Researcher: The target is a dehydrogenase from Bacillaceae: MLTSQTPIHTQLQPLFRSRKNLYQLLQLLFSEQLLGDPLIGLKRNEEIQVLLAEMNEGGRILHRFFERLSVEQISKEREEYRFLFVGPGPLAAPPWESFYRSREQLLFETCTYKVRKQYHQFGLQFVKENNEPDDHLLIELEFMTNLCDQLLQEKEVGGISILIESQIYFLKNHLTKWIPLFCMRLIEHTNSQLYLGSALLLEEFILFDLQSLIEVKEALINV

The starting minibinder is: MSKKEDAKRLMKKYDFKNKEEAKKFVEDLAEIYGEDAYKFLSKLLDFMTPKAFVEFVKRFFGL

The two are predicted to dock like this:
């Protein structure tokens, strides 16, 4: 139980730091920039490899992928990335929210507008180096990473509560609404253990993160 | 005996160098704090190293 003797931000730091690290790992796993020297860097990072091996099914698949990875296979992963997320042609797993919620967009505010509105509430506007829409997977994950950073800096219970509520809202109304469908398409179509493992990790983490933050919110009410 | 003292005794029983011992600790802790604690901590182990998990549990439960 949280105690009044220790500052609340200190009691929750290991959880918030672990959440940030997972969001950053997921951003990296789905980035195009991974598919070069950084992929070999992850293979050689002993701390990350131990984490993956002990995590869940997605983590174990990723661990085995890195164990078997050679430099020659990187070009195959770039080809798979294009097939899944870029083109040419119909994408196997388009990496943005509005694709999976297109009927709702016709009746209500667009997903792009809704996520941009939340980013602006925290003073955030994301750099779009590849002209990605604001509801792209990597941008929604970057928003969560930024809010995790703000949580790590926040010392006041009221500020922590606002940040927790905002993350619950974003997970509930955005990430959990489309990530399971995105991961389903990815699992169904990918030929790569990198993206199979990443999809399983992403889906399970996003769903758990919502529940985890609800538990933290309830603990904060009783302090 | 308080729930906190029982939890401190459990902390000393386990070495937390691997996730198997951490999982057994969570099962035993559930008898003290109930099913909701078990569900939360059980899933949290999927996403934290054993070192980070122990640090969180100590701070969260005041152990």

Modeller: Every structure and binding effect here is a model's prediction, presumably a reasonable guess, but never a measurement.

Researcher: The first trial changes the binder's F to W at position 40, D to E at 46, K to R at 58 and F to Y at 60. What happens?

Modeller: F40 lies against target F208, S212 and E215, and F60 against target L2, L12 and A219. D46 sits near the target's like-charged E204, while K58 has no steady partner. The set is expected to enhance affinity greatly and becomes the baseline. W40 adds target V216 and a hydrogen bond to S212, while Y60 pairs its backbone with target M1 and L2. These aromatics are plausible contributors, though neither is tested alone.

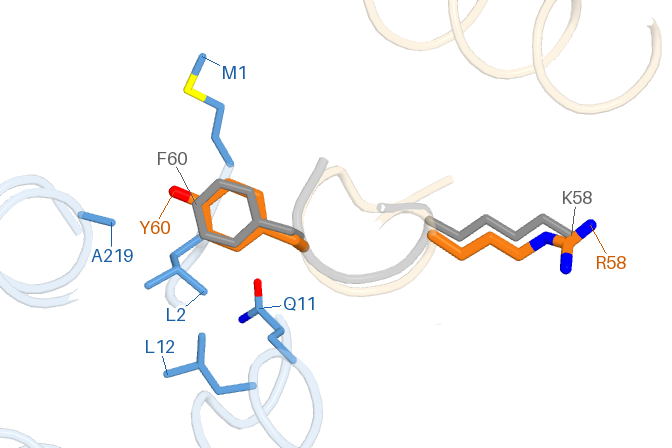
Changes at binder positions 60 and 58 near target M1, L2 and A219, with old side chains gray, new ones orange and target residues blue. These views use one predicted model apiece and draw its polar contacts as dashes; some don't hold up in repeat predictions, and the text doesn't count them.

Researcher: What about K to W at position 19, E to L at 46, A to P at 52 and Y to R at 60?

Modeller: K19 touches target E54, E46 remains near E204, A52 grazes P14 and S18, and Y60 holds the target's N-terminus. The calculation strongly disfavors this combination and cannot place it reliably. Proline may disrupt the binder's fourth helix, and arginine may suit the nonpolar patch poorly.

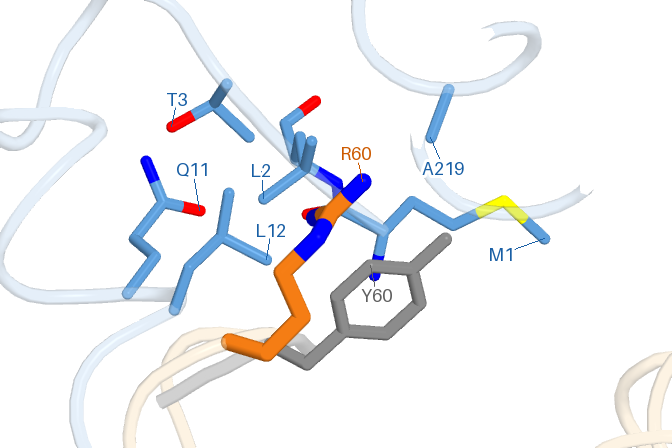
Y to R at position 60, overlaid on the baseline pose near target M1, L2 and L12.

Researcher: And K to E at position 13 with A to L at 52?

Modeller: K13 has no steady partner, and A52 only brushes target P14 and S18. Predicted affinity is essentially unchanged, so the baseline stays. L52 settles against both residues and binder F47 gains a backbone hydrogen bond to target S18, but Y60 loses its backbone bond to target L2, possibly offsetting the gains.

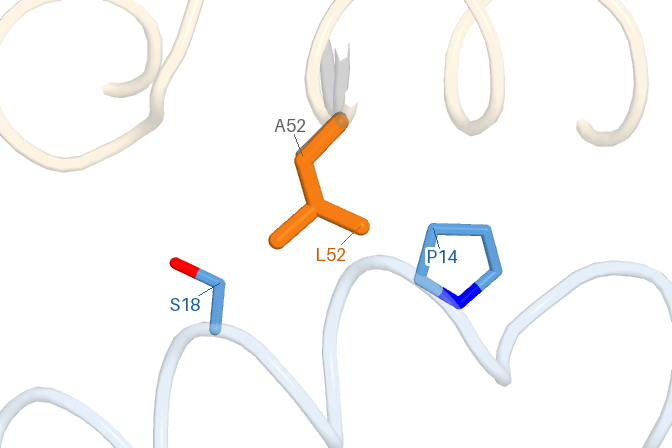
A to L at position 52 beside target P14 and S18.

Researcher: Suppose A to L at position 52 comes with A to G at 30.

Modeller: A30 makes no steady target contact, and A52 is again just within reach of P14 and S18. This pair is favored by the calculation, and both changes carry forward. L52 and F47 gain the same contacts, this time without Y60 losing a bond. Leucine probably fills space that alanine leaves open, but the partner change evidently matters too, for reasons the contacts don't show.

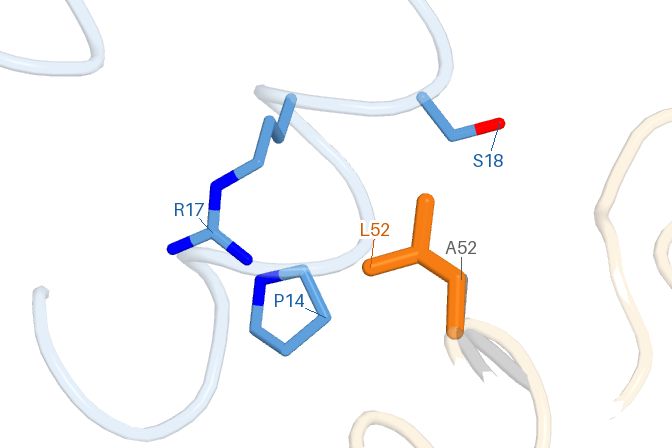
A to L at position 52 with target P14, R17 and S18.

Researcher: How does F to L at position 56 fare alone?

Modeller: F56 rests on target P14 and L15. Replacing it is expected to reduce affinity sharply. L56 touches L12 and P14 but misses L15, and binder W40 loses target F208 and S212, including its hydrogen bond. The phenyl ring may help seat the whole interface.

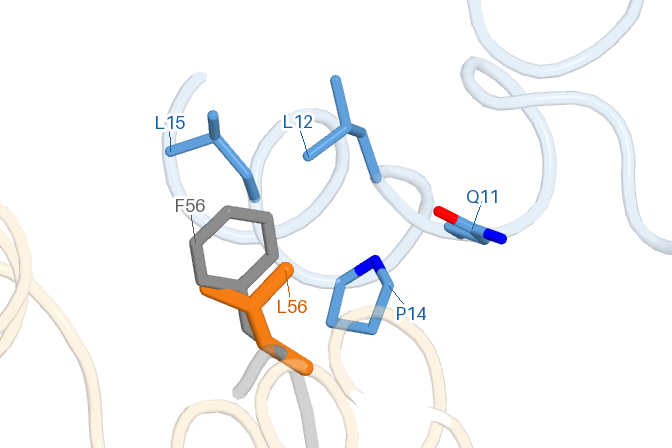
F to L at position 56 near target L12, P14 and L15.

Researcher: Take K to G at position 43, L to W at 44, L to F at 52 and F to H at 61.

Modeller: K43 forms a salt bridge with target E204 and touches F208. L44 meets target L15 and F208, L52 covers P14 and S18, and F61 skims M1. The set is heavily disfavored, with no dependable bound structure. Glycine cannot make the salt bridge, and tryptophan may crowd the interface.

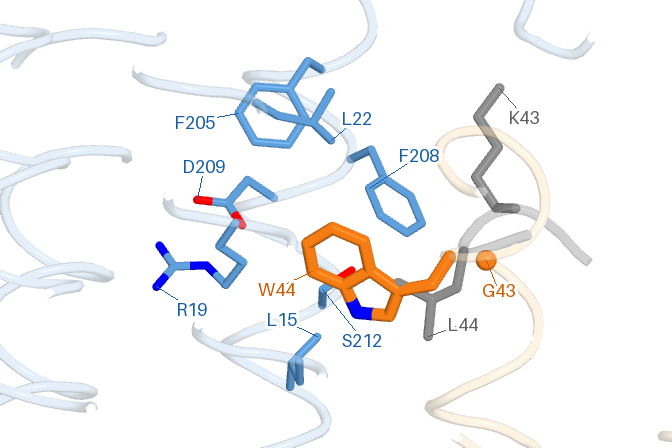
L to W at position 44 and K to G at 43 near target L15, F205 and F208.

Researcher: What of L to D at position 44, E to M at 46, L to F at 52 and E to A at 55?

Modeller: L44 contacts target L15 and F208, E46 neighbours E204, L52 meets P14 and S18, and E55 touches P14. A large reduction in affinity is expected, and the binding mode is uncertain. Aspartate against hydrophobic residues is one likely cost.

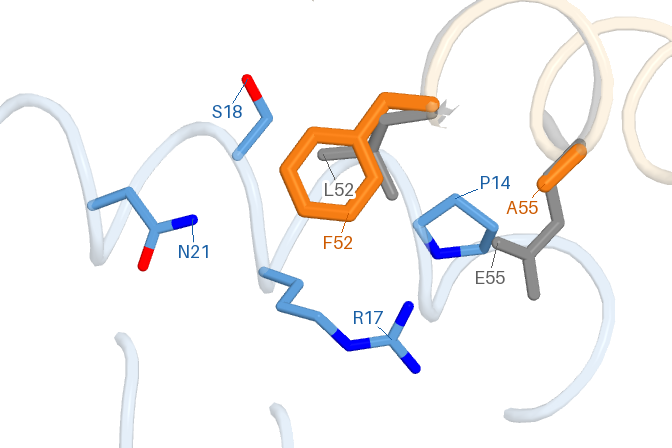
L to F at position 52 and E to A at 55, overlaid on the baseline pose near target P14 and S18.

Researcher: Consider F to K at position 56 with R to E at 59.

Modeller: F56 covers target P14 and L15, while R59 hydrogen-bonds to the T10 backbone and lies along Q11 and P14. The calculation weighs heavily against the pair and finds no convincing placement. Lysine brings charge to a nonpolar patch, and glutamate cannot donate arginine's hydrogen bond; either could matter.

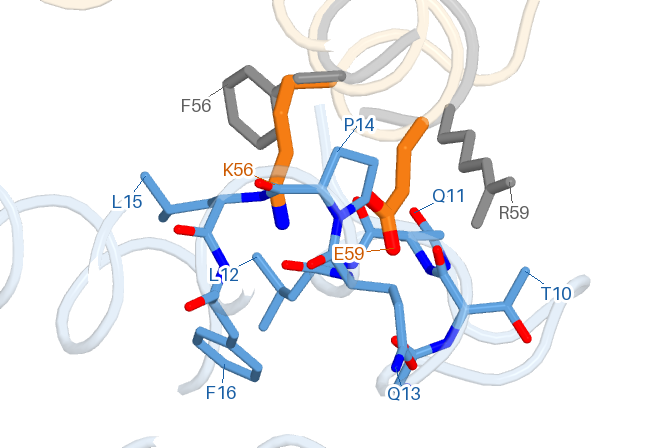
R to E at position 59 and F to K at 56, overlaid on the baseline pose near target T10, P14 and L15.

Researcher: And M to L at position 48 with Y to N at 60?

Modeller: M48, in a binder loop, touches target S18. Y60 contacts target M1, L2 and L12, with a backbone bond to M1. Expected affinity drops steeply, leaving the new contacts unresolved. Asparagine may be too small and polar to replace the ring, though L48 could share the blame.

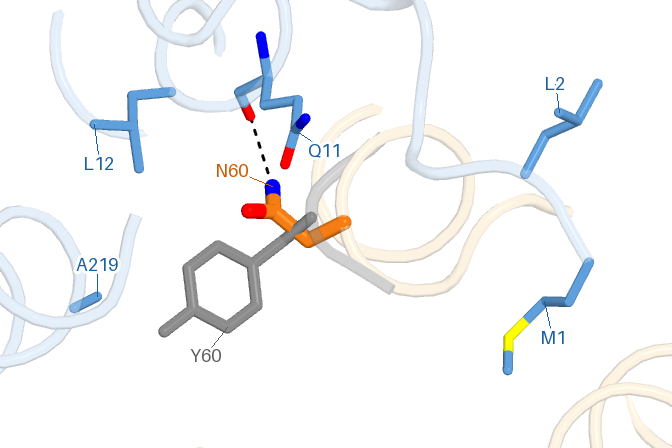
Y to N at position 60 near target M1, L2 and L12.

Researcher: What does F to H at position 56 do?

Modeller: F56 is the ring on target P14 and L15. This single change is strongly disfavored, and no trustworthy complex emerges. Since leucine also fares badly, the site seems to need both phenylalanine's size and its hydrophobicity.

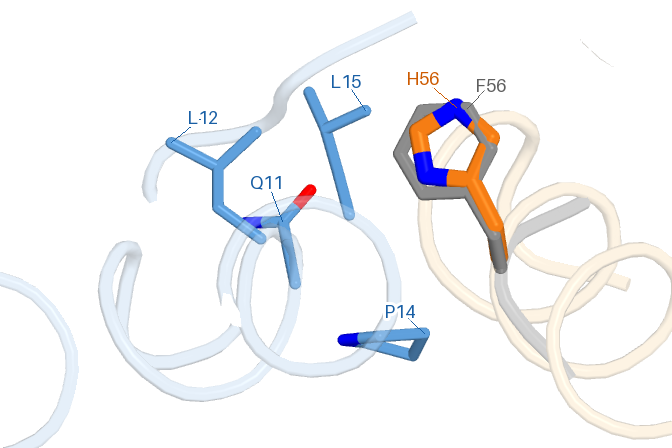
F to H at position 56 beside target P14 and L15.

Researcher: Now K to M at position 43, F to V at 56, R to V at 59 and Y to T at 60?

Modeller: K43 pairs with target E204, F56 meets P14 and L15, R59 bonds to T10, and Y60 holds the N-terminus. These changes are expected to reduce affinity severely, and the binder's placement is unclear. The salt bridge becomes impossible, and short, beta-branched residues probably serve both the contacts and the helix poorly.

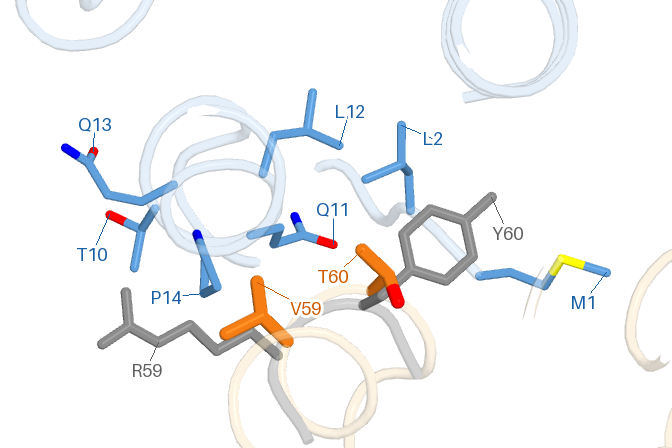
R to V at position 59 and Y to T at 60, overlaid on the baseline pose near target M1, T10 and P14.

Researcher: How about K to Q at position 19, K to H at 43, L to E at 52 and R to H at 59?

Modeller: K19 and R59 hydrogen-bond to the backbones of target E54 and T10, respectively. K43 bridges to E204, and L52 lies on P14 and S18. The result is strongly disfavored, without a credible bound arrangement. Losing long, positive side chains may cost those polar links, but no change is isolated.

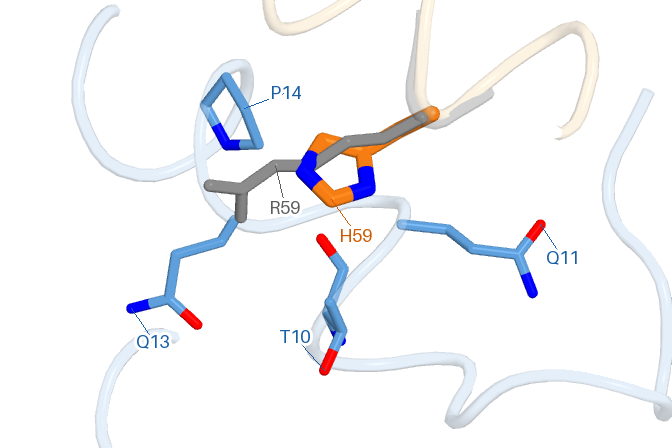
R to H at position 59, overlaid on the baseline pose near target T10, Q11 and P14.

Researcher: What comes of D to E at position 28 with E to L at 46?

Modeller: D28 has no steady partner, and E46 sits near target E204. The pair is expected to enhance affinity and joins the baseline. L46 only grazes target M55 and E204, so relief of charge repulsion is a likelier reason than packing. Binder W40 also picks up target V216, and E28 may contribute indirectly. The second trial's setback, which included L46, probably came from its other changes.

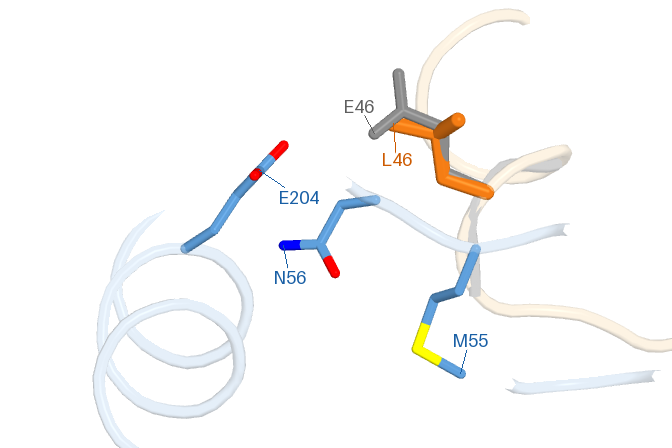
E to L at position 46 near target M55, N56 and E204.

Researcher: And P to L at position 50?

Modeller: P50, in the fourth helix, makes no steady target contact. The calculation favors leucine, which is kept. L50 has no partner either, and binder F47 loses its backbone bond to target S18, so the contacts don't explain the gain. An effect on the binder's own helix is possible.

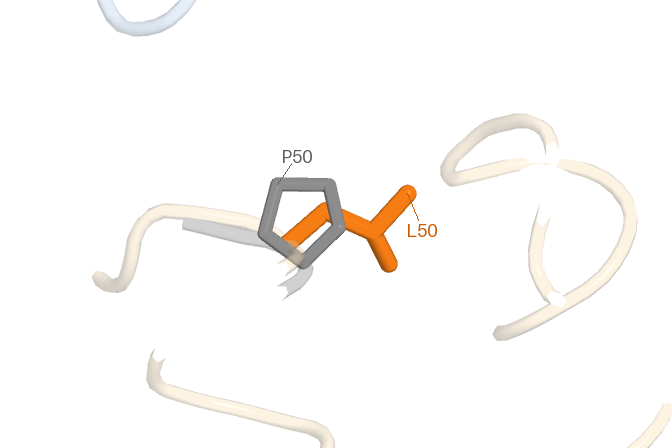
P to L at position 50, with no target residue close enough to draw.

Researcher: What about L to S at position 44 with F to M at 47?

Modeller: L44 leans on target F208, and F47 sits among M55, L201, E204, F205 and F208. Predicted affinity falls a long way. S44 hardly reaches F208, and M47 gains target L22 and a backbone bond to S18 but gives up M55 and L201. Binder K43 loses its salt bridge, and Y60 lets go of target M1. Less hydrophobic bulk here probably shifts the binder.

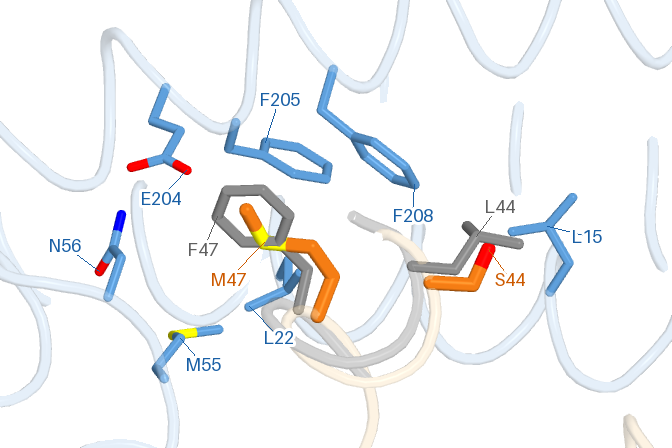
F to M at position 47 and L to S at 44 near target L22, F205 and F208.

Researcher: Suppose L to M at position 52 accompanies Y to W at 60.

Modeller: L52 spans target P14, R17 and S18, while Y60 touches M1, L2, L12 and A219. The pair is disfavored by the calculation. M52 retains only R17, and W60 keeps L12 and A219 but loses L2 and M1, backbone bond included. Binder F61 also leaves M1. Both replacements seem to fit less closely.

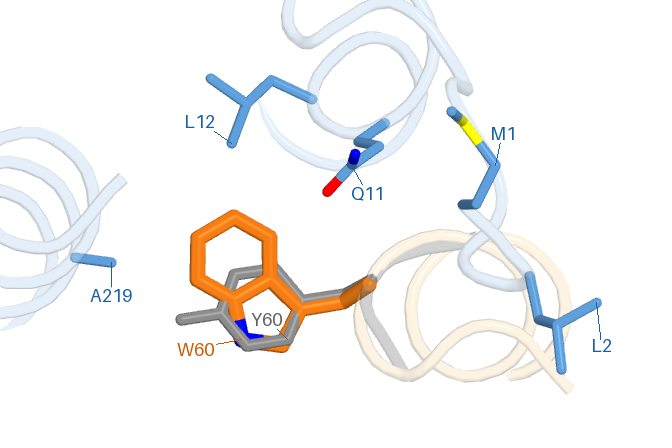
Y to W at position 60 near target M1, L2, L12 and A219.

Researcher: And K to H at position 19 with L to N at 52?

Modeller: K19 touches target E54, and L52 covers P14, R17 and S18. This is expected to reduce affinity substantially. H19 still meets E54, and N52 hydrogen-bonds to R17 and S18 but leaves P14. Binder F47 loses target M55, and F61 loses M1. The new bonds apparently fail to repay the lost packing, though H19 may also cost something.

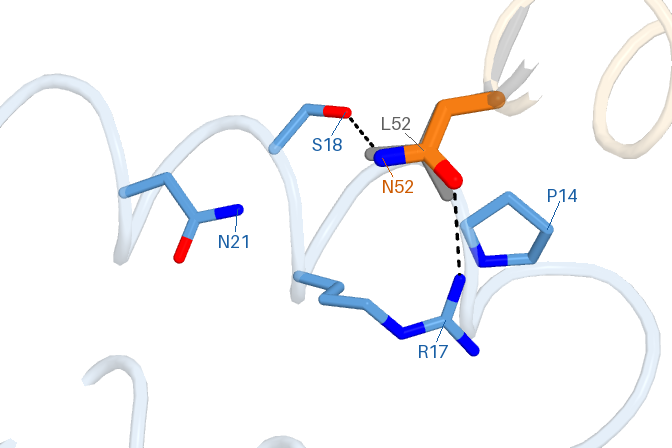
L to N at position 52 near target P14, R17 and S18.

Researcher: Which design comes out best overall?

Modeller: The baseline from the fourteenth trial, carrying E28, G30, W40, L46, L50, L52, R58 and Y60. Its interface is confidently modelled, and its predicted affinity far exceeds the start's: MSKKEDAKRLMKKYDFKNKEEAKKFVEELGEIYGEDAYKWLSKLLLFMTLKLFVEFVRRYFGL

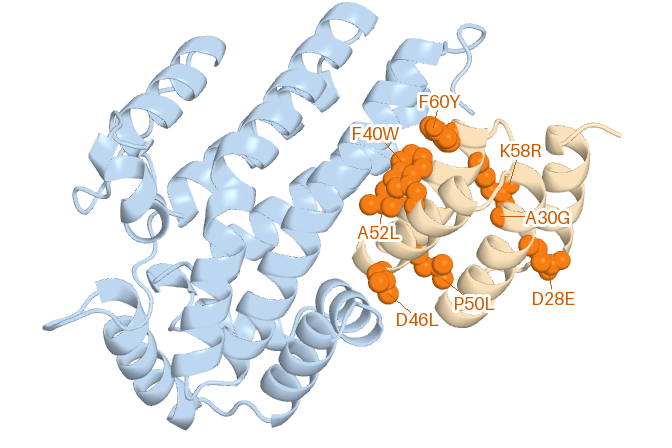
The final complex, with target pale blue, binder pale orange and changed side chains as orange spheres.

Researcher: What does this target want from a binder?

Modeller: The predictions favor hydrophobic coverage of two patches. Around target F205 and F208, they favor binder L44 and F47, with W40 extending to S212 and V216. From the target's N-terminus to S18, they favor L52, F56 and Y60, and the case for F56 is clearest because it is changed alone. The best design also keeps long, positive side chains: K43 for target E204, R59 for the T10 backbone and K19 beside E54. Leucine at 50 helps without touching the target.

They suggest avoiding an acid at binder position 46, smaller or polar residues at 44, 47, 52, 56 and 60, and the assumption that a larger ring or an extra hydrogen bond always helps. Most of that evidence comes from combined changes, so each individual preference remains an inference.